Designing a nanobody against a RidA family protein

The target is a RidA family protein from Eubacteriales, and the binder is a nanobody.

Target sequence: MAIRRFESNGRYSKVVEHNGILYISGQVCKDPSGDIKAQTAQTLERIEEALLKYGSDKEHMLSATVYIKDMALFKEMNSVYDAWVVKDNEPARACVEAKLASPSILVEISCIAAVK

Starting nanobody: QVQLVESGGGLVQAGGSLRLSCAASGSIFSIFSDGWYRQAPGKERELVAAILSSGSTYYADSVKGRFTISRDNAKNTVYLQMNSLKPEDTAVYYCNFFALTRERGSTVAGQYWGKGTPVTVSS

Predicted complex (target, then binder):
Amino acid sequence: MAIRRFESNGRYSKVVEHNGILYISGQVCKDPSGDIKAQTAQTLERIEEALLKYGSDKEHMLSATVYIKDMALFKEMNSVYDAWVVKDNEPARACVEAKLASPSILVEISCIAAVK
Amino acid sequence: QVQLVESGGGLVQAGGSLRLSCAASGSIFSIFSDGWYRQAPGKERELVAAILSSGSTYYADSVKGRFTISRDNAKNTVYLQMNSLKPEDTAVYYCNFFALTRERGSTVAGQYWGKGTPVTVSS
């Protein structure tokens, strides 16, 4: 099966598809001036946009890795994530603290999903 | 809090058109995605169309080229224009929003669902 690479920019592809599996690069919010709830919602929407564009959806996520700037933000991030994720179709998940690419970015999420 | 009012359903002959509307009211802070789902008798609910805050759209294969989703941000209203209707489009149609709202001074994330509007397409 051929590897398909989408939205490549010379450093990485936003989405890679192989054997019916999508690998979605880490997404961050578009507007980093917002608080953790706003940033999480925007980040999840960008994940969902990639899922829908490439033949998947949030019911077919297999894995989500959440990189959070500070674990003090964990409860508020989850209050948005839990409202967004599909009950009984939750992906495998890790949430880890990490220093992100910019000090204003509070959360980054990468995702692996099955194509429908 | 947030209330969704759906309209525009009903009975139509095959080949006809309907326009569904879903207006959201309440203390809505930001809308991130809107969608239309449908559920025919004895079947699972399926996503029909979605529109994201970016304006990007998605359509189920069964409706591509016939249905168009759009949004009026000033009215917090999402529309589904349904053309060239077929009997297999018969279902209850539900709108859905994912949004941040302001509740008692706190920002709250939620999925909000309409009550459903029946659409019947006769042959």

The site is mostly helical, covering the target's stretches from Lys37 to Lys53 and Ser79 to Trp84, with Lys58 in a loop. Numbering runs sequentially along each chain, without an antibody scheme. All structures and binding outcomes here are computed, with no experiment behind them. Every swap is in the nanobody, and each mutant is built on and compared with the running best.

1. Problem: In CDR2, Leu52 rests against the target's Glu45 and Glu49. What does L52F do?

Solution: It is predicted to boost binding and becomes the running best. Phe52 keeps both contacts and adds the target's Glu48 and Leu52, which the nanobody's framework Leu47 now meets too. The larger ring probably covers more of the helix.

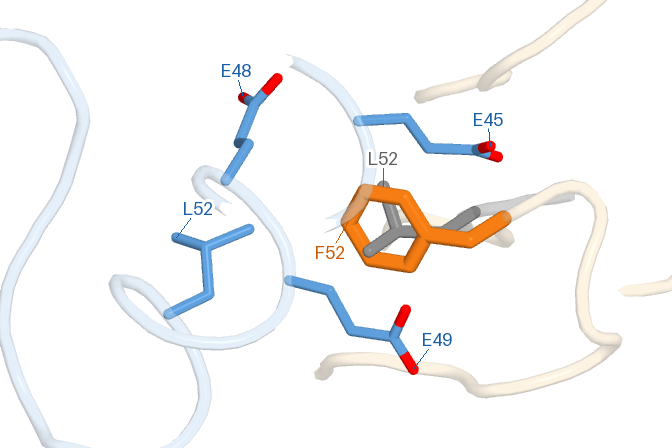
L52F beside target Glu45, Glu48, Glu49 and Leu52, with the old side chain gray, the new one orange and target residues blue. These views use one predicted model apiece and draw its polar contacts as dashes; the text goes by what most predictions agree on, which may be fewer bonds.

2. Problem: Ser106 in CDR3 has no lasting contact with the target. How does S106E fare?

Solution: The swap is predicted to be tolerated, without gain, and is not kept. Glu106 only grazes the target's Lys37, perhaps too lightly for their opposite charges to matter.

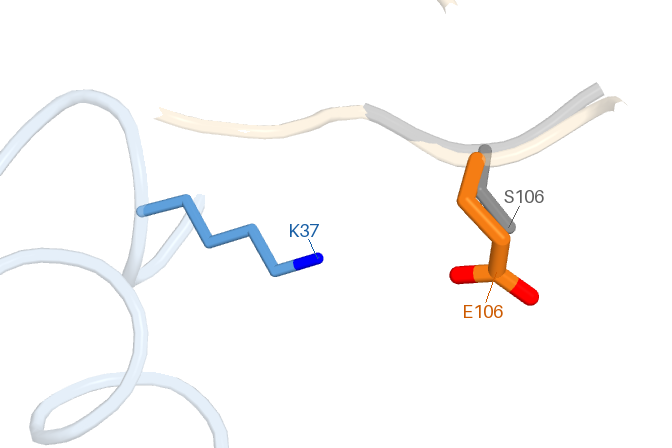
S106E with target Lys37.

3. Problem: Tyr58 in CDR2 leans on the target's Leu52. What follows from Y58H?

Solution: Predicted affinity is about level, so the running best stands. His58 keeps the packing and hydrogen bonds to that leucine's backbone, but the new bond brings no evident benefit.

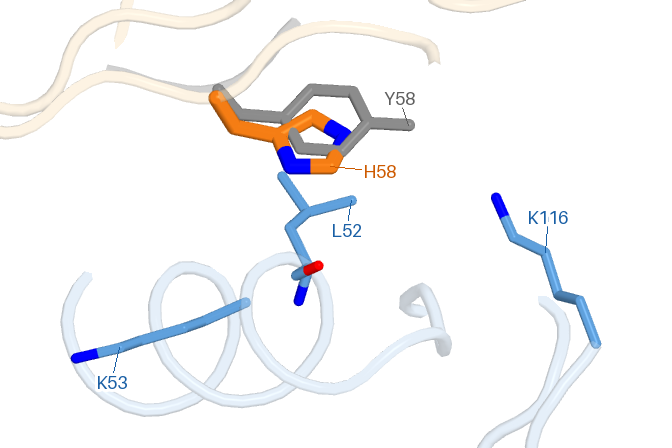
Y58H with target Leu52, Lys53 and Lys116.

4. Problem: In CDR1, Phe32 lies against the target's Ala41, Gln42 and Glu45, while Ser33 brushes Glu45. Tyr58 meets target Leu52, and Gln111 in CDR3 skims target Lys58, Ala83 and Trp84. What do F32L, S33I, Y58H and Q111T do together?

Solution: They are predicted to stabilize the complex, and all are carried forward. Leu32 retains the old contacts, Ile33 packs against target Glu45 and Glu48, and His58 and Thr111 hydrogen bond to the backbones of target Leu52 and Ala83, respectively. The nanobody's Phe98 gains target Leu44, though its Ser54 loses a bond to Glu49. Closer packing may explain the gain, but no single swap can be credited.

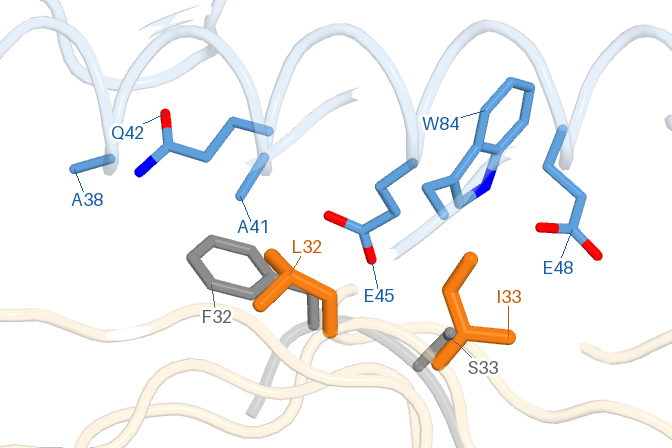
F32L and S33I with target Ala41, Gln42, Glu45 and Glu48.

5. Problem: Ser106 still makes no steady contact. What does S106E do in this new background?

Solution: Predicted affinity hardly moves, and Ser106 stays. Glu106 now forms a salt bridge with the target's Lys37, but exposed charge pairs often barely repay the cost of shedding water, which may apply here.

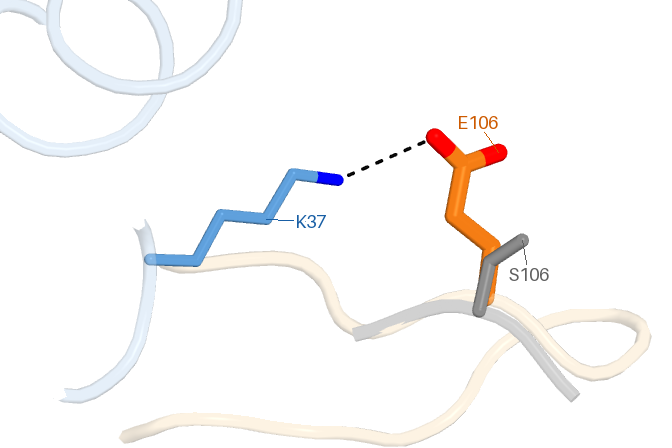
S106E with target Lys37.

6. Problem: Leu32 touches the target's Ala41, Gln42 and Glu45, His58 and Thr111 bond to the target's backbone, and Thr101 in CDR3 has no steady partner. What comes of L32F, H58Y, T101V and T111I?

Solution: The set is predicted to be neutral and is left behind. Phe32 makes the same contacts, Tyr58 packs against target Leu52, Ile111 meets target Trp84, and Val101 remains unengaged. Both backbone bonds disappear, suggesting that they are dispensable or that packing compensates.

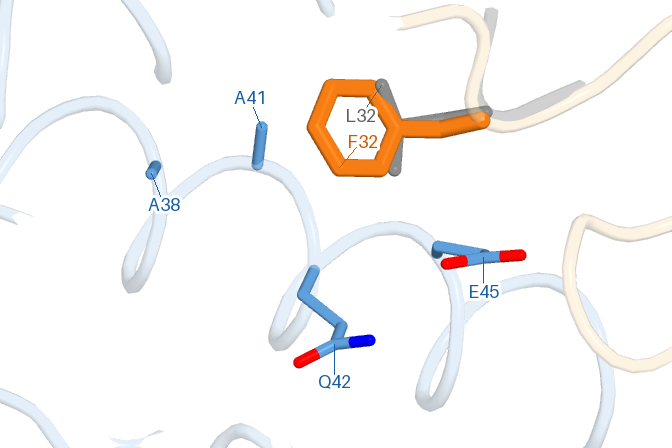
L32F with target Ala38, Ala41, Gln42 and Glu45.

7. Problem: Ile33 sits against the target's Glu45 and Glu48. How does I33Y compare?

Solution: It is predicted to diminish binding, so Ile33 remains. Tyr33 packs against Glu48 and hydrogen bonds to it but leaves Glu45, while the nanobody's Phe98 loses target Leu44. The ring may be too bulky to preserve the surrounding fit.

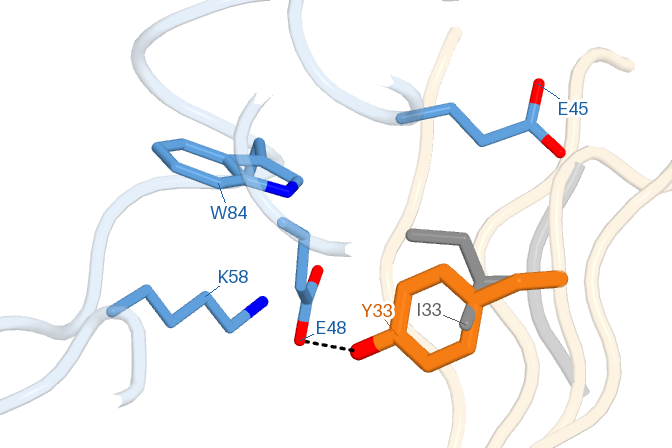
I33Y with target Glu45, Glu48, Lys58 and Trp84.

8. Problem: Arg102 in CDR3 has no regular partner on the target. What is the effect of R102L?

Solution: Predicted binding is essentially unchanged, and the swap is dropped. Leu102 also stays clear of the target, which probably explains why losing the charge matters little.

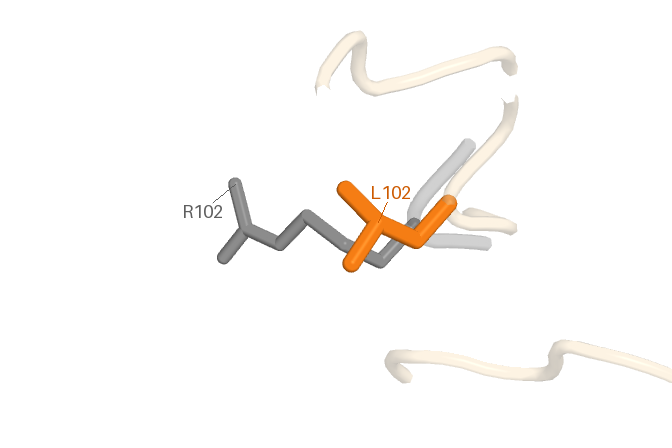
R102L, with no target residue near enough to draw.

9. Problem: Leu100 in CDR3 covers the target's Ala38 and Ala41. What happens with L100E?

Solution: Predicted affinity is far lower, and the mutant is discarded. Glu100 holds only Ala41, and the nanobody's Leu32, Phe98 and Thr107 lose packing with target Gln42, Leu44 and Lys37, respectively. Alanine methyl groups cannot satisfy a charge, so the carboxylate probably unsettles this patch.

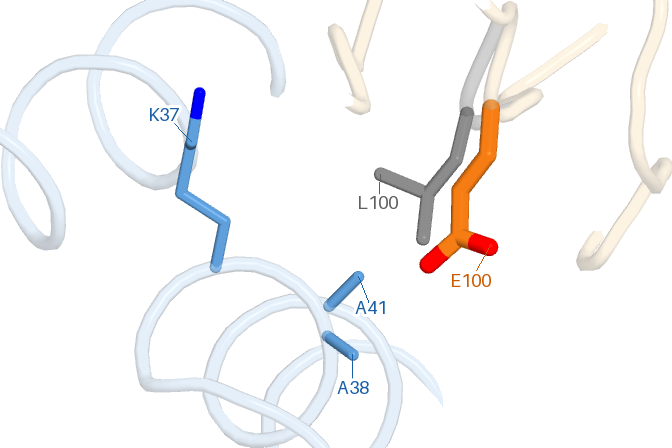
L100E with target Lys37, Ala38 and Ala41.

10. Problem: Asp34 in CDR1 makes no persistent contact with the target. What does D34K bring?

Solution: It is predicted to be advantageous and joins the running best. The contacts do not explain this: Lys34 has no steady partner either, and the nanobody's Phe52 loses target Glu48. A longer-range attraction to the glutamate-rich helix is one possibility.

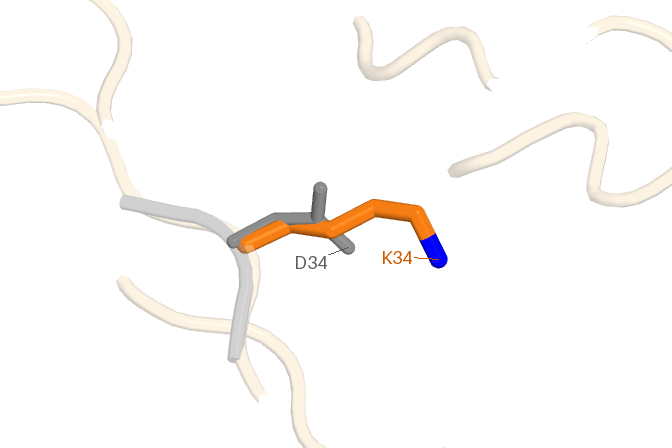
D34K, with no target residue near enough to draw.

11. Problem: Leu32 and Ile33 lie along the target's helix from Ala41 to Glu48. Ser53 in CDR2 bonds to target Glu45 through both side chain and backbone, and Thr107 in CDR3 holds target Lys37 by packing and a backbone bond. How do L32F, I33L, S53I and T107I fare?

Solution: They are predicted to destabilize the complex greatly and are not adopted. Phe32 shifts toward target Leu44 and Trp84, Leu33 merely grazes target Ala83, and Ile107 moves to target Asp31 and Ser33. Ile53 touches Glu45 without either bond. The nanobody appears to have slipped, though no one swap can be blamed.

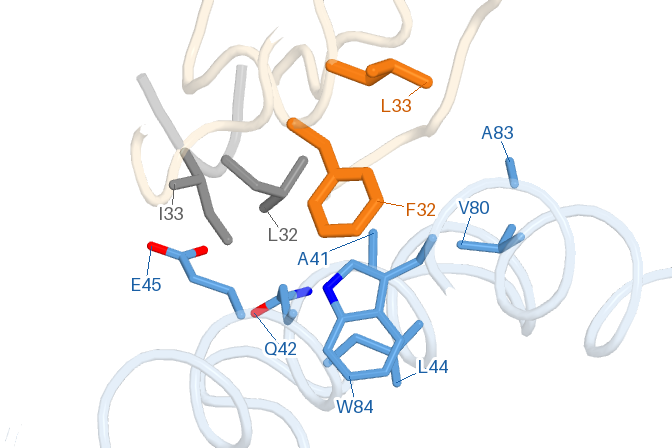
L32F and I33L with target Ala41, Leu44, Glu45, Ala83 and Trp84.

12. Problem: Phe52 rests on the target's Glu45 and Glu49, and Ser53 bonds to Glu45. In CDR3, Gly110 skims target Ala83, whose backbone bonds to Thr111. What results from F52Y, S53V, G110R and T111Y?

Solution: The combination is predicted to be severely damaging and is set aside. Tyr52 and Arg110 keep the earlier contacts, while Tyr111 trades Ala83 for bonds to target Glu48 and Lys58 and packing on Trp84. Val53 retains only the backbone bond, so the missing hydroxyl may contribute.

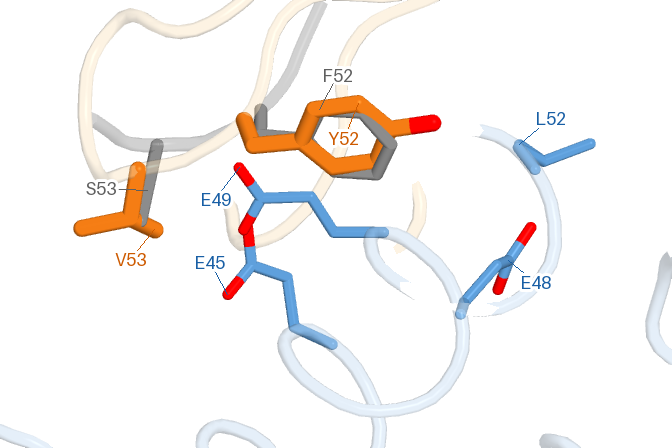
F52Y and S53V with target Glu45, Glu48, Glu49 and Leu52.

13. Problem: Phe98 in CDR3 nestles against the target's Ala41, Leu44 and Trp84. Leu32 meets target Ala41, Gln42 and Glu45, while Ser53 and Thr111 bond to target Glu45 and Ala83, respectively. What do L32I, S53A, F98H and T111E do?

Solution: Predicted affinity falls steeply, and the running best stands. Ile32 loses Gln42, Ala53 keeps only the backbone bond, His98 touches only Trp84, and Glu111 just brushes target Lys58. Any of these losses could contribute.

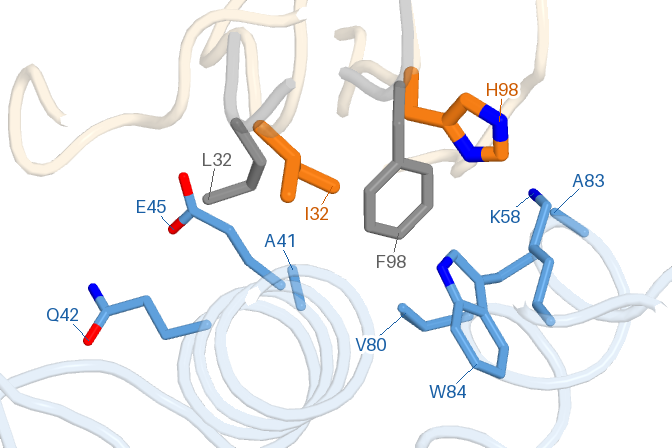
L32I and F98H with target Ala41, Gln42, Glu45 and Trp84.

14. Problem: Ser53 has its side-chain and backbone bonds to the target's Glu45. What does S53R do alone?

Solution: It is predicted to diminish binding sharply, so Ser53 stays. Despite its complementary charge, Arg53 makes no salt bridge and keeps only the backbone bond, while the nanobody's Phe52 loses Glu45. A small hydroxyl seems to matter here, consistent with the mutants carrying isoleucine, valine or alanine.

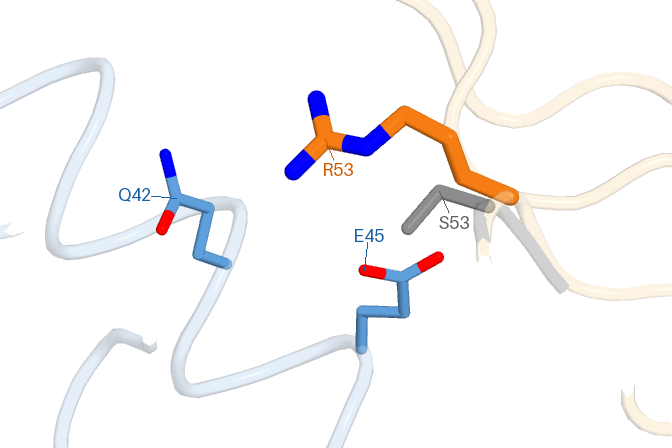
S53R with target Gln42 and Glu45.

15. Problem: His58 now simply packs against the target's Leu52. How does H58V compare?

Solution: It is predicted to be tolerated, with no improvement, and is not retained. Val58 touches target Leu52 and Lys53. Since tyrosine, histidine and valine perform alike, modest packing probably suffices.

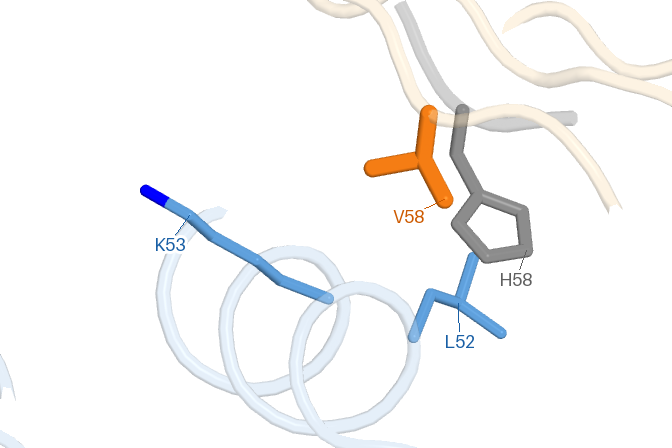
H58V with target Leu52 and Lys53.

16. Problem: Phe52 lies on the target's Glu45 and Glu49, which Ser54 in CDR2 only brushes. Phe98 meets target Ala41, Leu44 and Trp84, and Gly110 grazes target Ala83. What follows from F52L, S54E, F98A and G110N?

Solution: The set is predicted to be highly damaging and is dropped. No reliable binding arrangement emerges, so new contacts cannot be described. Removing two aromatic rings and adding an acid near target glutamates are plausible causes.

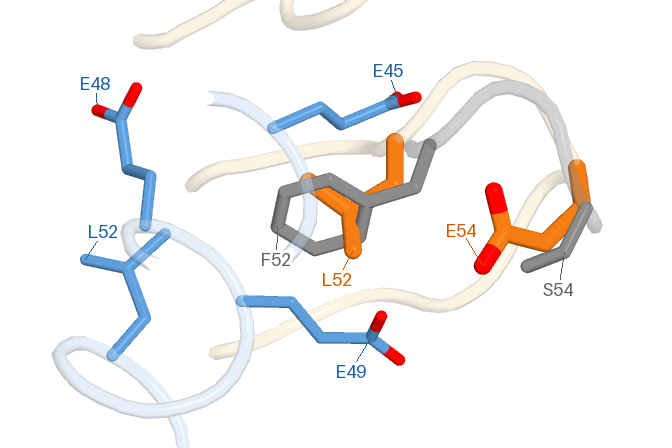
F52L and S54E with target Glu45, Glu48, Glu49 and Leu52.

17. Problem: Phe98 spans the target's Ala41, Leu44 and Trp84. What is the effect of F98S?

Solution: It is predicted to destabilize the complex strongly and is not kept. Ser98 has no lasting contact, and the nanobody's Leu32 loses target Gln42. Serine is probably too small and polar to cover this hydrophobic patch.

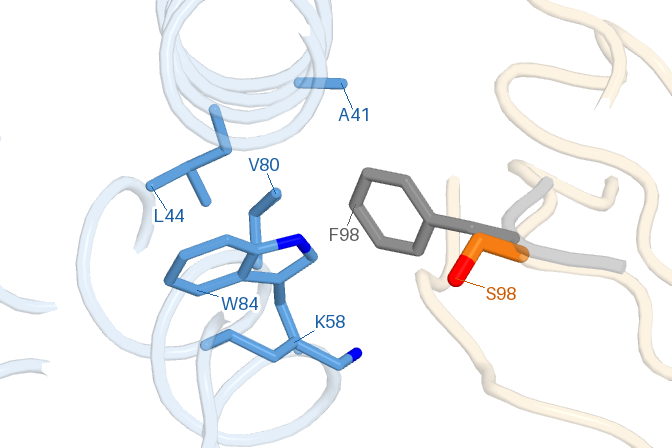
F98S with target Ala41, Leu44, Val80 and Trp84.

The overall best is mutant 10, carrying F32L, S33I, D34K, L52F, Y58H and Q111T. Its interface is modelled with confidence, and its predicted affinity is far higher than the starting nanobody's.

Final nanobody: QVQLVESGGGLVQAGGSLRLSCAASGSIFSILIKGWYRQAPGKERELVAAIFSSGSTHYADSVKGRFTISRDNAKNTVYLQMNSLKPEDTAVYYCNFFALTRERGSTVAGTYWGKGTPVTVSS

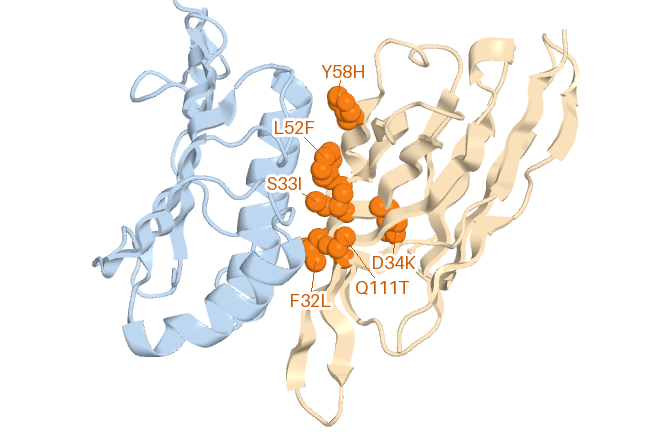
The final complex, with the target pale blue, the nanobody pale orange and side chains that differ from the start as orange spheres.

The predictions favor a binder with a large hydrophobic side chain, Phe98, over the target's Ala41, Leu44 and Trp84, and a nonpolar Leu100 over its Ala38 and Ala41. Along the target's acidic helix face, they favor the small hydroxyl of Ser53 at Glu45, with Phe52 and Ile33 packing nearby. Lysine is preferred to aspartate at nanobody position 34, for uncertain reasons. The nanobody's Ser56 and Thr107 also bond to target Glu49 and Lys37, respectively, but neither is tested alone.

Nanobody positions 58, 102 and 106 accept the swaps tried, and positions 32 and 111 appear to allow some variety. The predictions argue against an acid at 100, a small polar residue at 98, tyrosine at 33 and the loss of serine at 53. On this target, an extra hydrogen bond or salt bridge does not by itself raise predicted affinity.